# Editing a minibinder against resolvase

The starting design is a helical minibinder of 72 residues, and its target is resolvase, possibly a single domain of it.

Target sequence: MKINIKPLSINDAFLGRRFKSNKYKMYEFELWYKLPDLKIPKGIKLELKINVGFSSKGSDLDNICKPFQDVISKKYKFNDNQIYRLVMNKEIVKKGSEFIYFELSEY

Starting binder: QPESELLSEAELQRRFEALMSRYERIYEAANAAGAGGGDFDDALRDPEFRRLWRRAIRAPNFFEFLRRQMAQ

Modelled complex:
């Protein structure tokens, strides 16, 4: 599932003592709107595959993982501790074409 | 309200500010109560936030506007 959205770095998500930044709140608005409805079976082990399109070569792939997981786990009502395999890939795209592609499956 | 019409920059800004302001009040109230987050799903339980949200997302260019704000 491909979501046309600018990936958010964990470095930009929070201010100080766990206060959400404006960038994080805007990210939540867009991601929540664009995410499809999915039903996740209760109590199963999950595999999460993520392919990320950055517009900057200097962007760190792992930094986008936590903000993305926080949103999808709340929308789909699963716990992050159910994720037993995480596979991430980075791709460079033109500015304005940034994306997050993801797949959730049983591990 | 015209659902398919592009909004001016000024109208997009007004809708964004109203939405953000309401979200921040919900988030701050949750923190003050020691309840944690005040996440987006909690905000959707608030009728005024839902109204502002629905109004904002009807504009086809709202999320392009948000991406420009995030790029700054």
């Amino acid at each position: 599932m491909k979501i046309n959205i600018k990936p958010l770095s964990i470095n930009d998500a929070f201010l100080g003592r766990r206060f959400k930044s404006n960038k994080y709140k805007m990210y939540e608005f867009e991601l929540w709107y664009k995410l499809p409805d999915l039903k996740i079976p209760k109590g199963i082990k999950l595999e999460l595959k993520i392919n990320v399109g950055f517009s900057s070569k200097g962007s760190d792939l792992d930094n986008i993982c936590k903000p993305f997981q926080d949103v999808i786990s709340k929308k789909y009502k699963f716990n992050d501790n159910q994720i037993y395999r995480l596979v991430m890939n980075k791709e460079i795209v033109k500015k304005g074409s940034e994306f997050i592609y993801f797949e959730l499956s049983e591990y | 309200q015209p659902e398919s019409e592009l909004l001016s920059e000024a109208e997009l800004q007004r809708r964004f500010e109203a939405l953000m302001s309401r979200y921040e009040r919900i988030y701050e109230a949750a923190n003050a109560a020691g309840a944690g987050g005040g996440d987006f799903d909690d905000a959707l339980r608030d009728p005024e936030f839902r109204r502002l949200w629905r109004r904002a997302i009807r504009a086809p260019n709202f999320f392009e506007f948000l991406r420009r704000q995030m790029a700054q």

The binder sits around a target helix that displays M26, F29, W32 and Y33. Target F29 is the hub, surrounded by nonpolar and aromatic side chains from all four binder helices. Toward the edges, binder E24 pairs with target K25, binder D39 with target K20 and K74, and binder R67 with target E30.

All structures and binding outcomes here come from computation, not from experiment. Each variant is built on and compared with the template, meaning the best design so far. Edits always refer to binder positions.

## 1. L44M + F63L + L66V

This variant is predicted to bind much more weakly, and no reliable complex emerges. In the template, L44 in helix 2 touches target W32. In helix 4, F63 covers target F29, E30 and Y33, while L66 meets target M26 and F29. Shrinking both helix 4 residues may leave gaps around the hub, though no edit can be blamed individually.

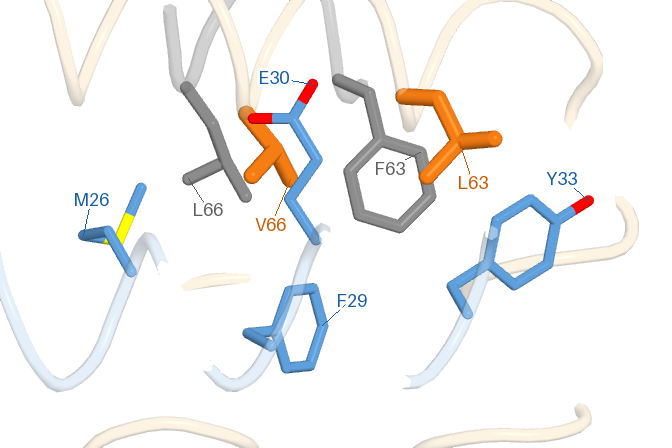
F63L and L66V near target M26, F29, E30 and Y33, with old side chains in gray, new ones in orange and target residues in blue. Throughout, dashed lines are the polar contacts of just the one model drawn; some don't hold up in repeat predictions, and the text doesn't count them.

## 2. F40Y

Weaker binding is predicted for F40Y. The template's F40, in helix 2, nestles against target E28, F29 and W32. Tyrosine adds only a hydroxyl, yet the variant has no dependable pose. The site may lack room, or a partner, for a polar tip.

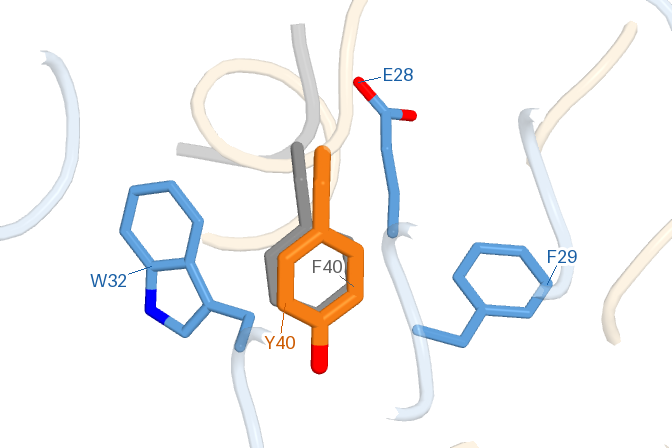
F40Y beside target E28, F29 and W32.

## 3. Q69L

With Q69L, the binder is expected to bind more weakly. Q69 in helix 4 lies against target M26, which would seem a reasonable neighbor for leucine. The variant's placement is uncertain, however, and the contacts do not explain the loss.

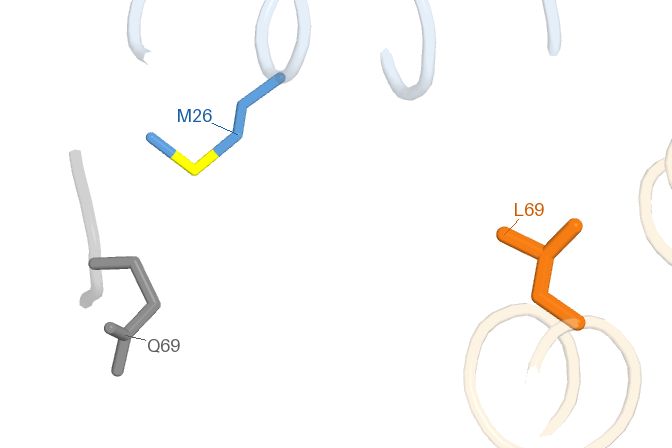
Q69L near target M26, with the variant laid onto the template's pose.

## 4. W53K

W53K is predicted to bind more weakly. In helix 3, W53 rests on the rings of target F29 and Y33. Lysine replaces a broad aromatic face with a flexible, charged chain, probably a poor match for this patch. No trustworthy pose is available to check that idea.

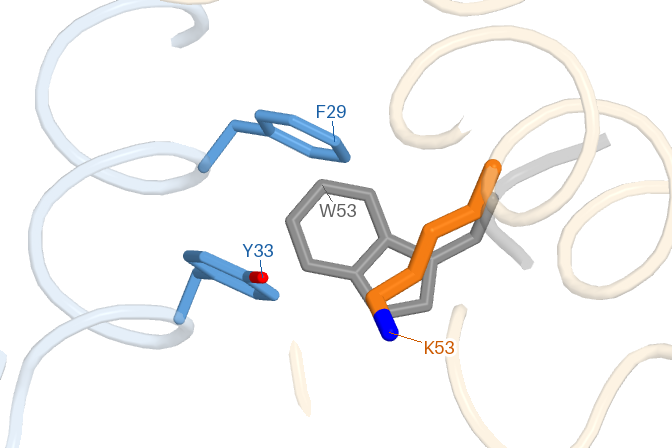
W53K beside target F29 and Y33.

## 5. R15Q

Predicted binding is about the same with R15Q. Neither side chain at this helix 1 position makes lasting contact with the target. Elsewhere, binder D39 loses both its salt bridge to target K20 and its unfavorable closeness to target E28. The edit is not kept.

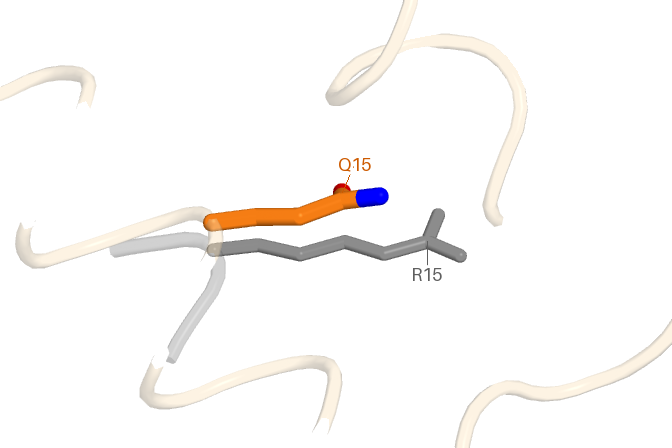
R15Q, with no target residue near enough to be drawn.

## 6. W53Y

The W53Y variant is predicted to bind much more tightly. Tyrosine keeps an aromatic ring against target F29 and, in place of tryptophan's packing against target Y33, forms hydrogen bonds to the backbone of both residues. Binder M70 also reaches target K23, and binder D39 no longer sits near the like charge of target E28.

A ring combined with a well-placed hydroxyl likely suits this site, and lysine offers neither. This variant becomes the template.

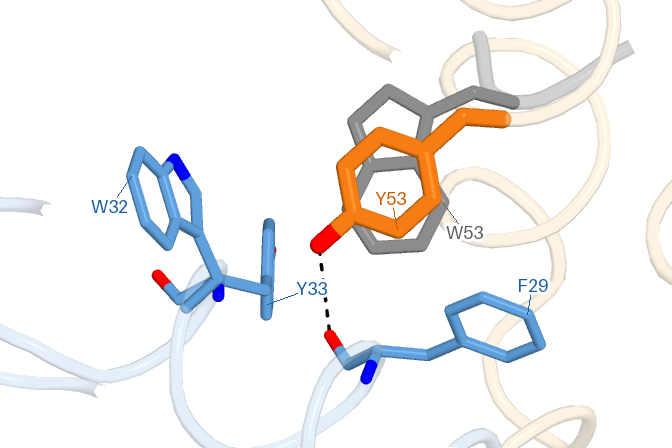
W53Y among target F29, W32 and Y33.

## 7. D39Y

D39Y leaves predicted binding essentially unchanged. The aspartate, in the loop before helix 2, forms salt bridges with target K20 and K74. Tyrosine gives those up and simply leans on target K74. Exposed salt bridges compete with water and often contribute little, which may explain the tolerance. The template keeps D39.

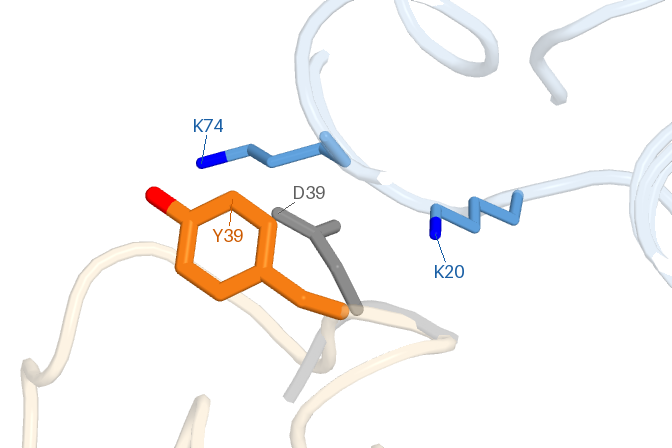
D39Y near target K20 and K74.

## 8. E24D + Y27E

Together, these edits are predicted to make the design bind more tightly. Both lie in helix 1, where the shorter D24 preserves the salt bridge to target K25. Y27 had touched target K20 and hydrogen-bonded to the backbone of target R18. Its replacement, E27, touches target F19, bonds to the target backbone at K20 and adds its own salt bridge to target K25. Binder Y23 loses its hydrogen bond to target K20.

Extra negative charge plausibly suits this lysine-rich edge, although the edits are not tested separately. Both enter the template.

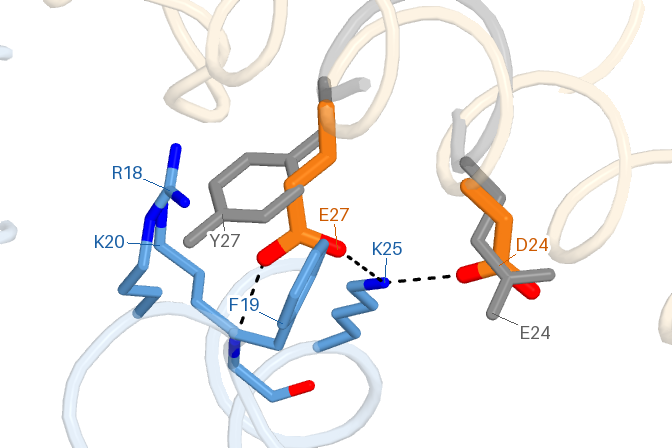
Y27E and E24D near target R18, F19, K20 and K25.

## 9. L19W

L19W is expected to bind more weakly. Leucine in helix 1 touches target F29, and tryptophan extends to target K25 as well. The packing around target F29 then rearranges: binder A56, I57 and F62 come into contact, while binder M20, Y23 and F49 fall away. The bulky ring appears to disturb a pocket that already fits.

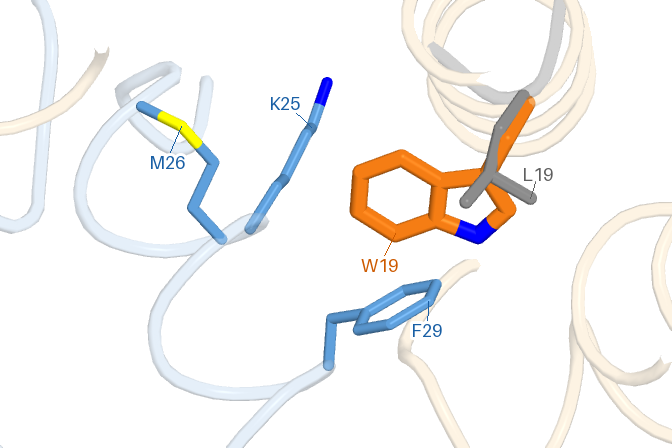
L19W beside target K25, M26 and F29.

## 10. D39S + F40P

Much weaker binding is predicted for this pair, which finds no convincing pose. Serine removes the charge facing target K20 and K74, and proline removes the ring against target E28, F29 and W32. Proline also lacks a backbone NH and may reshape the start of helix 2. Since tyrosine shows that the charge at 39 is dispensable, F40P is the likelier cause, though this is unproven.

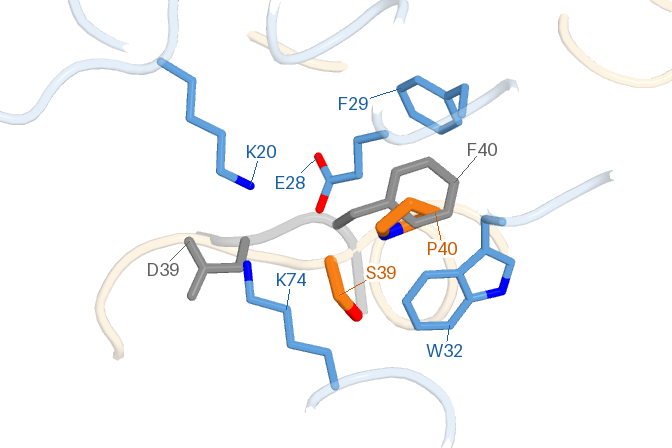
F40P and D39S near target K20, E28, F29, W32 and K74.

## 11. E28D + D39S + F40H

The three edits yield a design predicted to bind much more weakly. Binder E28 in helix 1 only grazes target F19, and aspartate makes no lasting contact. S39 hardly reaches target K20 and K74. H40 retains phenylalanine's neighbors, target E28, F29 and W32, but is more polar, so the same contacts may be worth less. Binder E27 also loses its hold on target F19 and the K20 backbone. The damage could be shared among the edits.

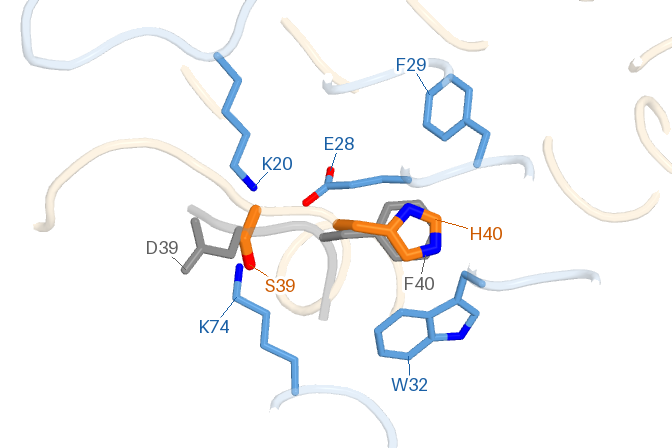
F40H and D39S near target K20, E28, F29, W32 and K74.

## 12. M20L + F49V + F63Q

This combination is also expected to bind much more weakly. In the template, M20 in helix 1 spans target N22, K25 and F29, F49 in helix 3 touches target F29, and F63 covers target E30 and Y33. The variant cannot be placed reliably. Losing both aromatic rings probably thins the nonpolar interface, but the individual effects are unknown.

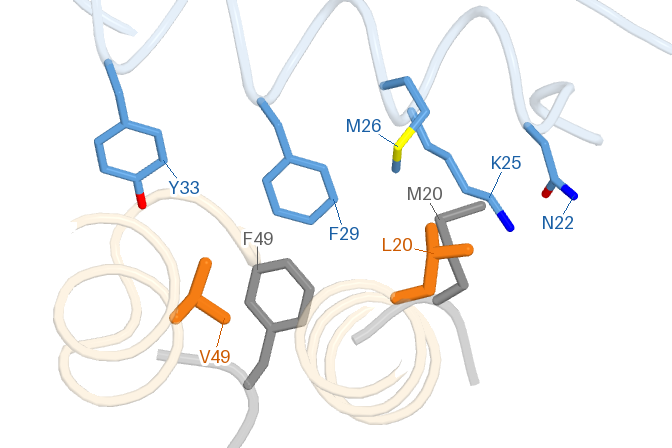
M20L and F49V near target N22, K25, M26, F29 and Y33.

## 13. D39Y

On the current template, D39Y again makes no clear difference to predicted binding. Tyrosine trades aspartate's salt bridges for packing against target K20 and K74. Target K20 also gains other binder partners: contact with Y23, a salt bridge with E27 and a hydrogen bond with the G38 backbone. These may offset the loss. The template stays as it is.

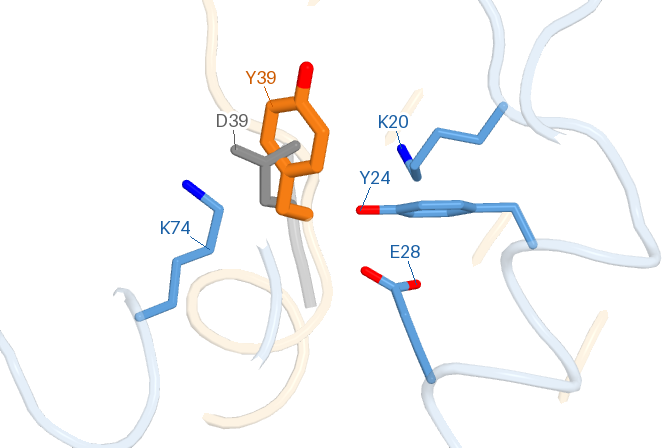
D39Y among target K20, Y24, E28 and K74.

## 14. P2L + F16L

The design is predicted to bind about as well with these edits as without them. Position 2, in the N-terminal tail, has no regular target contact either way. In helix 1, L16 maintains phenylalanine's contact with target M26, and binder M20 joins it there. An aromatic ring seems unnecessary at 16, but neither edit is carried forward.

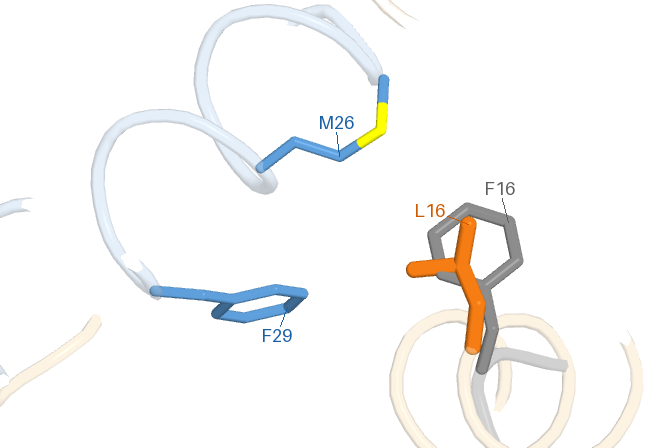
F16L near target M26 and F29.

## 15. M20K + G38A + F63H

Here the prediction is for much weaker binding. Lysine at 20 keeps contact with target N22 but loses target K25 and F29, perhaps repelled by the former's positive charge. Loop position 38 only brushes target K20, before and after. H63 touches target Y33 and K34, where phenylalanine touched E30 and Y33. More polar residues at 20 and 63 plausibly weaken the nonpolar core, though neither edit is isolated.

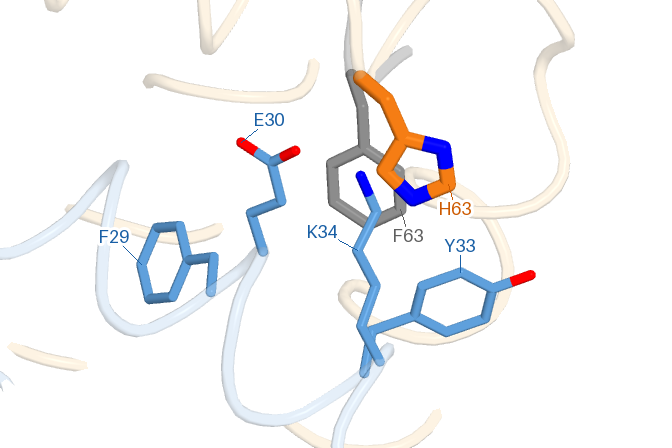
F63H beside target F29, E30, Y33 and K34.

## 16. G37I

Predicted binding holds steady with G37I. The loop glycine has no persistent target contact, whereas isoleucine reaches target F14, R18 and K20. Binder Y23 and G38 gain hydrogen bonds to target K20, but binder D39 loses its salt bridge there and binder D41 leaves target K74. The gains and losses may cancel, and the template keeps glycine.

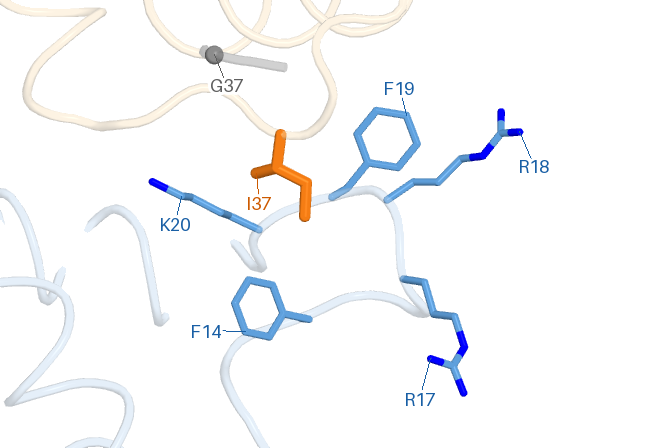
G37I near target F14, R17, R18, F19 and K20, with the old binder laid onto the new pose.

## 17. F40L

F40L is computed to bind much as the template does. Leucine still contacts target E28, F29 and W32, and its backbone adds a hydrogen bond to target E28. That glutamate, however, loses its packing with binder Y23 and lies near the like charge of binder D39. Set beside tyrosine, histidine and proline, leucine suggests that this site needs nonpolar bulk more than an aromatic ring. The edit is not adopted.

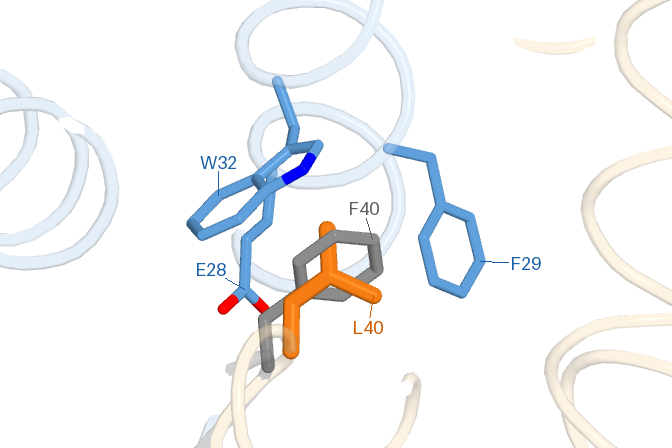
F40L beside target E28, F29 and W32.

## 18. D39Y + F40L + M70A

This variant is predicted to bind more tightly. Y39 exchanges salt bridges for packing against target K20, Y24 and K74, while target K20 again gains binder Y23, E27 and G38 as partners. L40 keeps the contacts with target E28, F29 and W32 and its backbone bond to target E28, now without a nearby D39. In helix 4, A70 scarcely reaches target K23 and M26, which methionine lay against.

D39Y and F40L are each neutral alone. They may cooperate, with tyrosine removing the charge conflict seen with L40, or M70A may help in a way the contacts do not reveal. All three edits are kept.

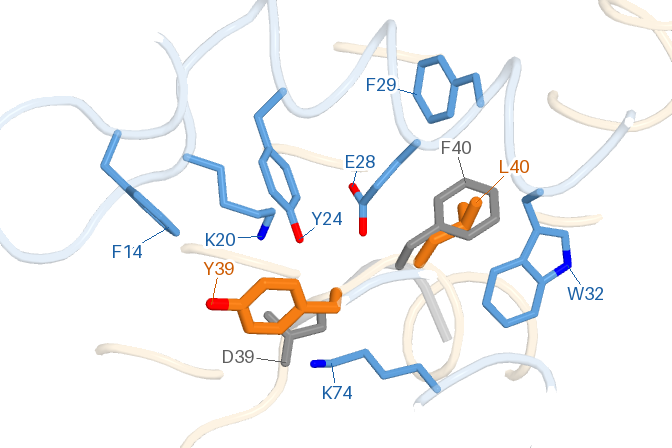
D39Y and F40L among target F14, K20, Y24, E28, F29, W32 and K74.

## What this target wants from a binder

The best design is variant 18, which carries E24D + Y27E + D39Y + F40L + W53Y + M70A. It has a well-defined modelled interface and is predicted to bind much more tightly than the starting design.

Final binder: QPESELLSEAELQRRFEALMSRYDRIEEAANAAGAGGGYLDDALRDPEFRRLYRRAIRAPNFFEFLRRQAAQ

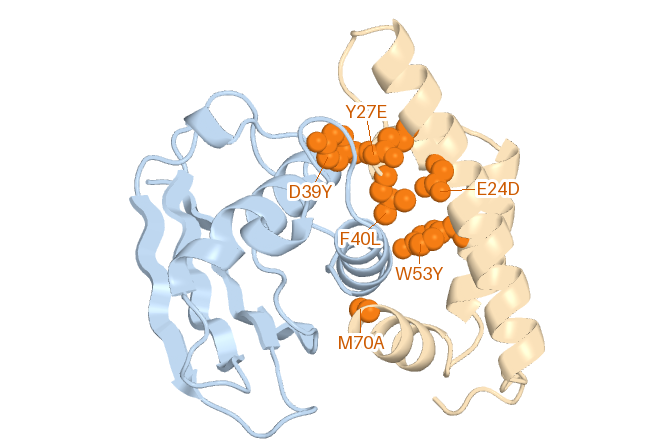
The final complex, with the target in pale blue, the binder in pale orange and side chains that differ from the start as orange spheres.

The predictions favor a close-fitting, largely nonpolar cradle around target F29, W32 and Y33, built from binder L19, M20, Y23, L40, L44, F49, Y53, I57, F63 and L66. Tyrosine at 53 is the clearest preference, offering both a ring for packing and hydrogen bonds to the target backbone. Position 40 accepts leucine or phenylalanine, and every variant that replaces F63 fares badly, though always alongside other edits.

At the edge, the predictions favor acidic residues at binder positions 24 and 27, facing target K25 and, for E27, target K20. Position 39 tolerates aspartate or tyrosine, with tyrosine accompanying L40 and A70 in the best design. Positions 2, 15, 16 and 37 appear forgiving.

The changes to avoid, by these predictions, are tryptophan at 19, tyrosine at 40, lysine at 53 and leucine at 69, along with combinations that shrink several core side chains or make them more polar.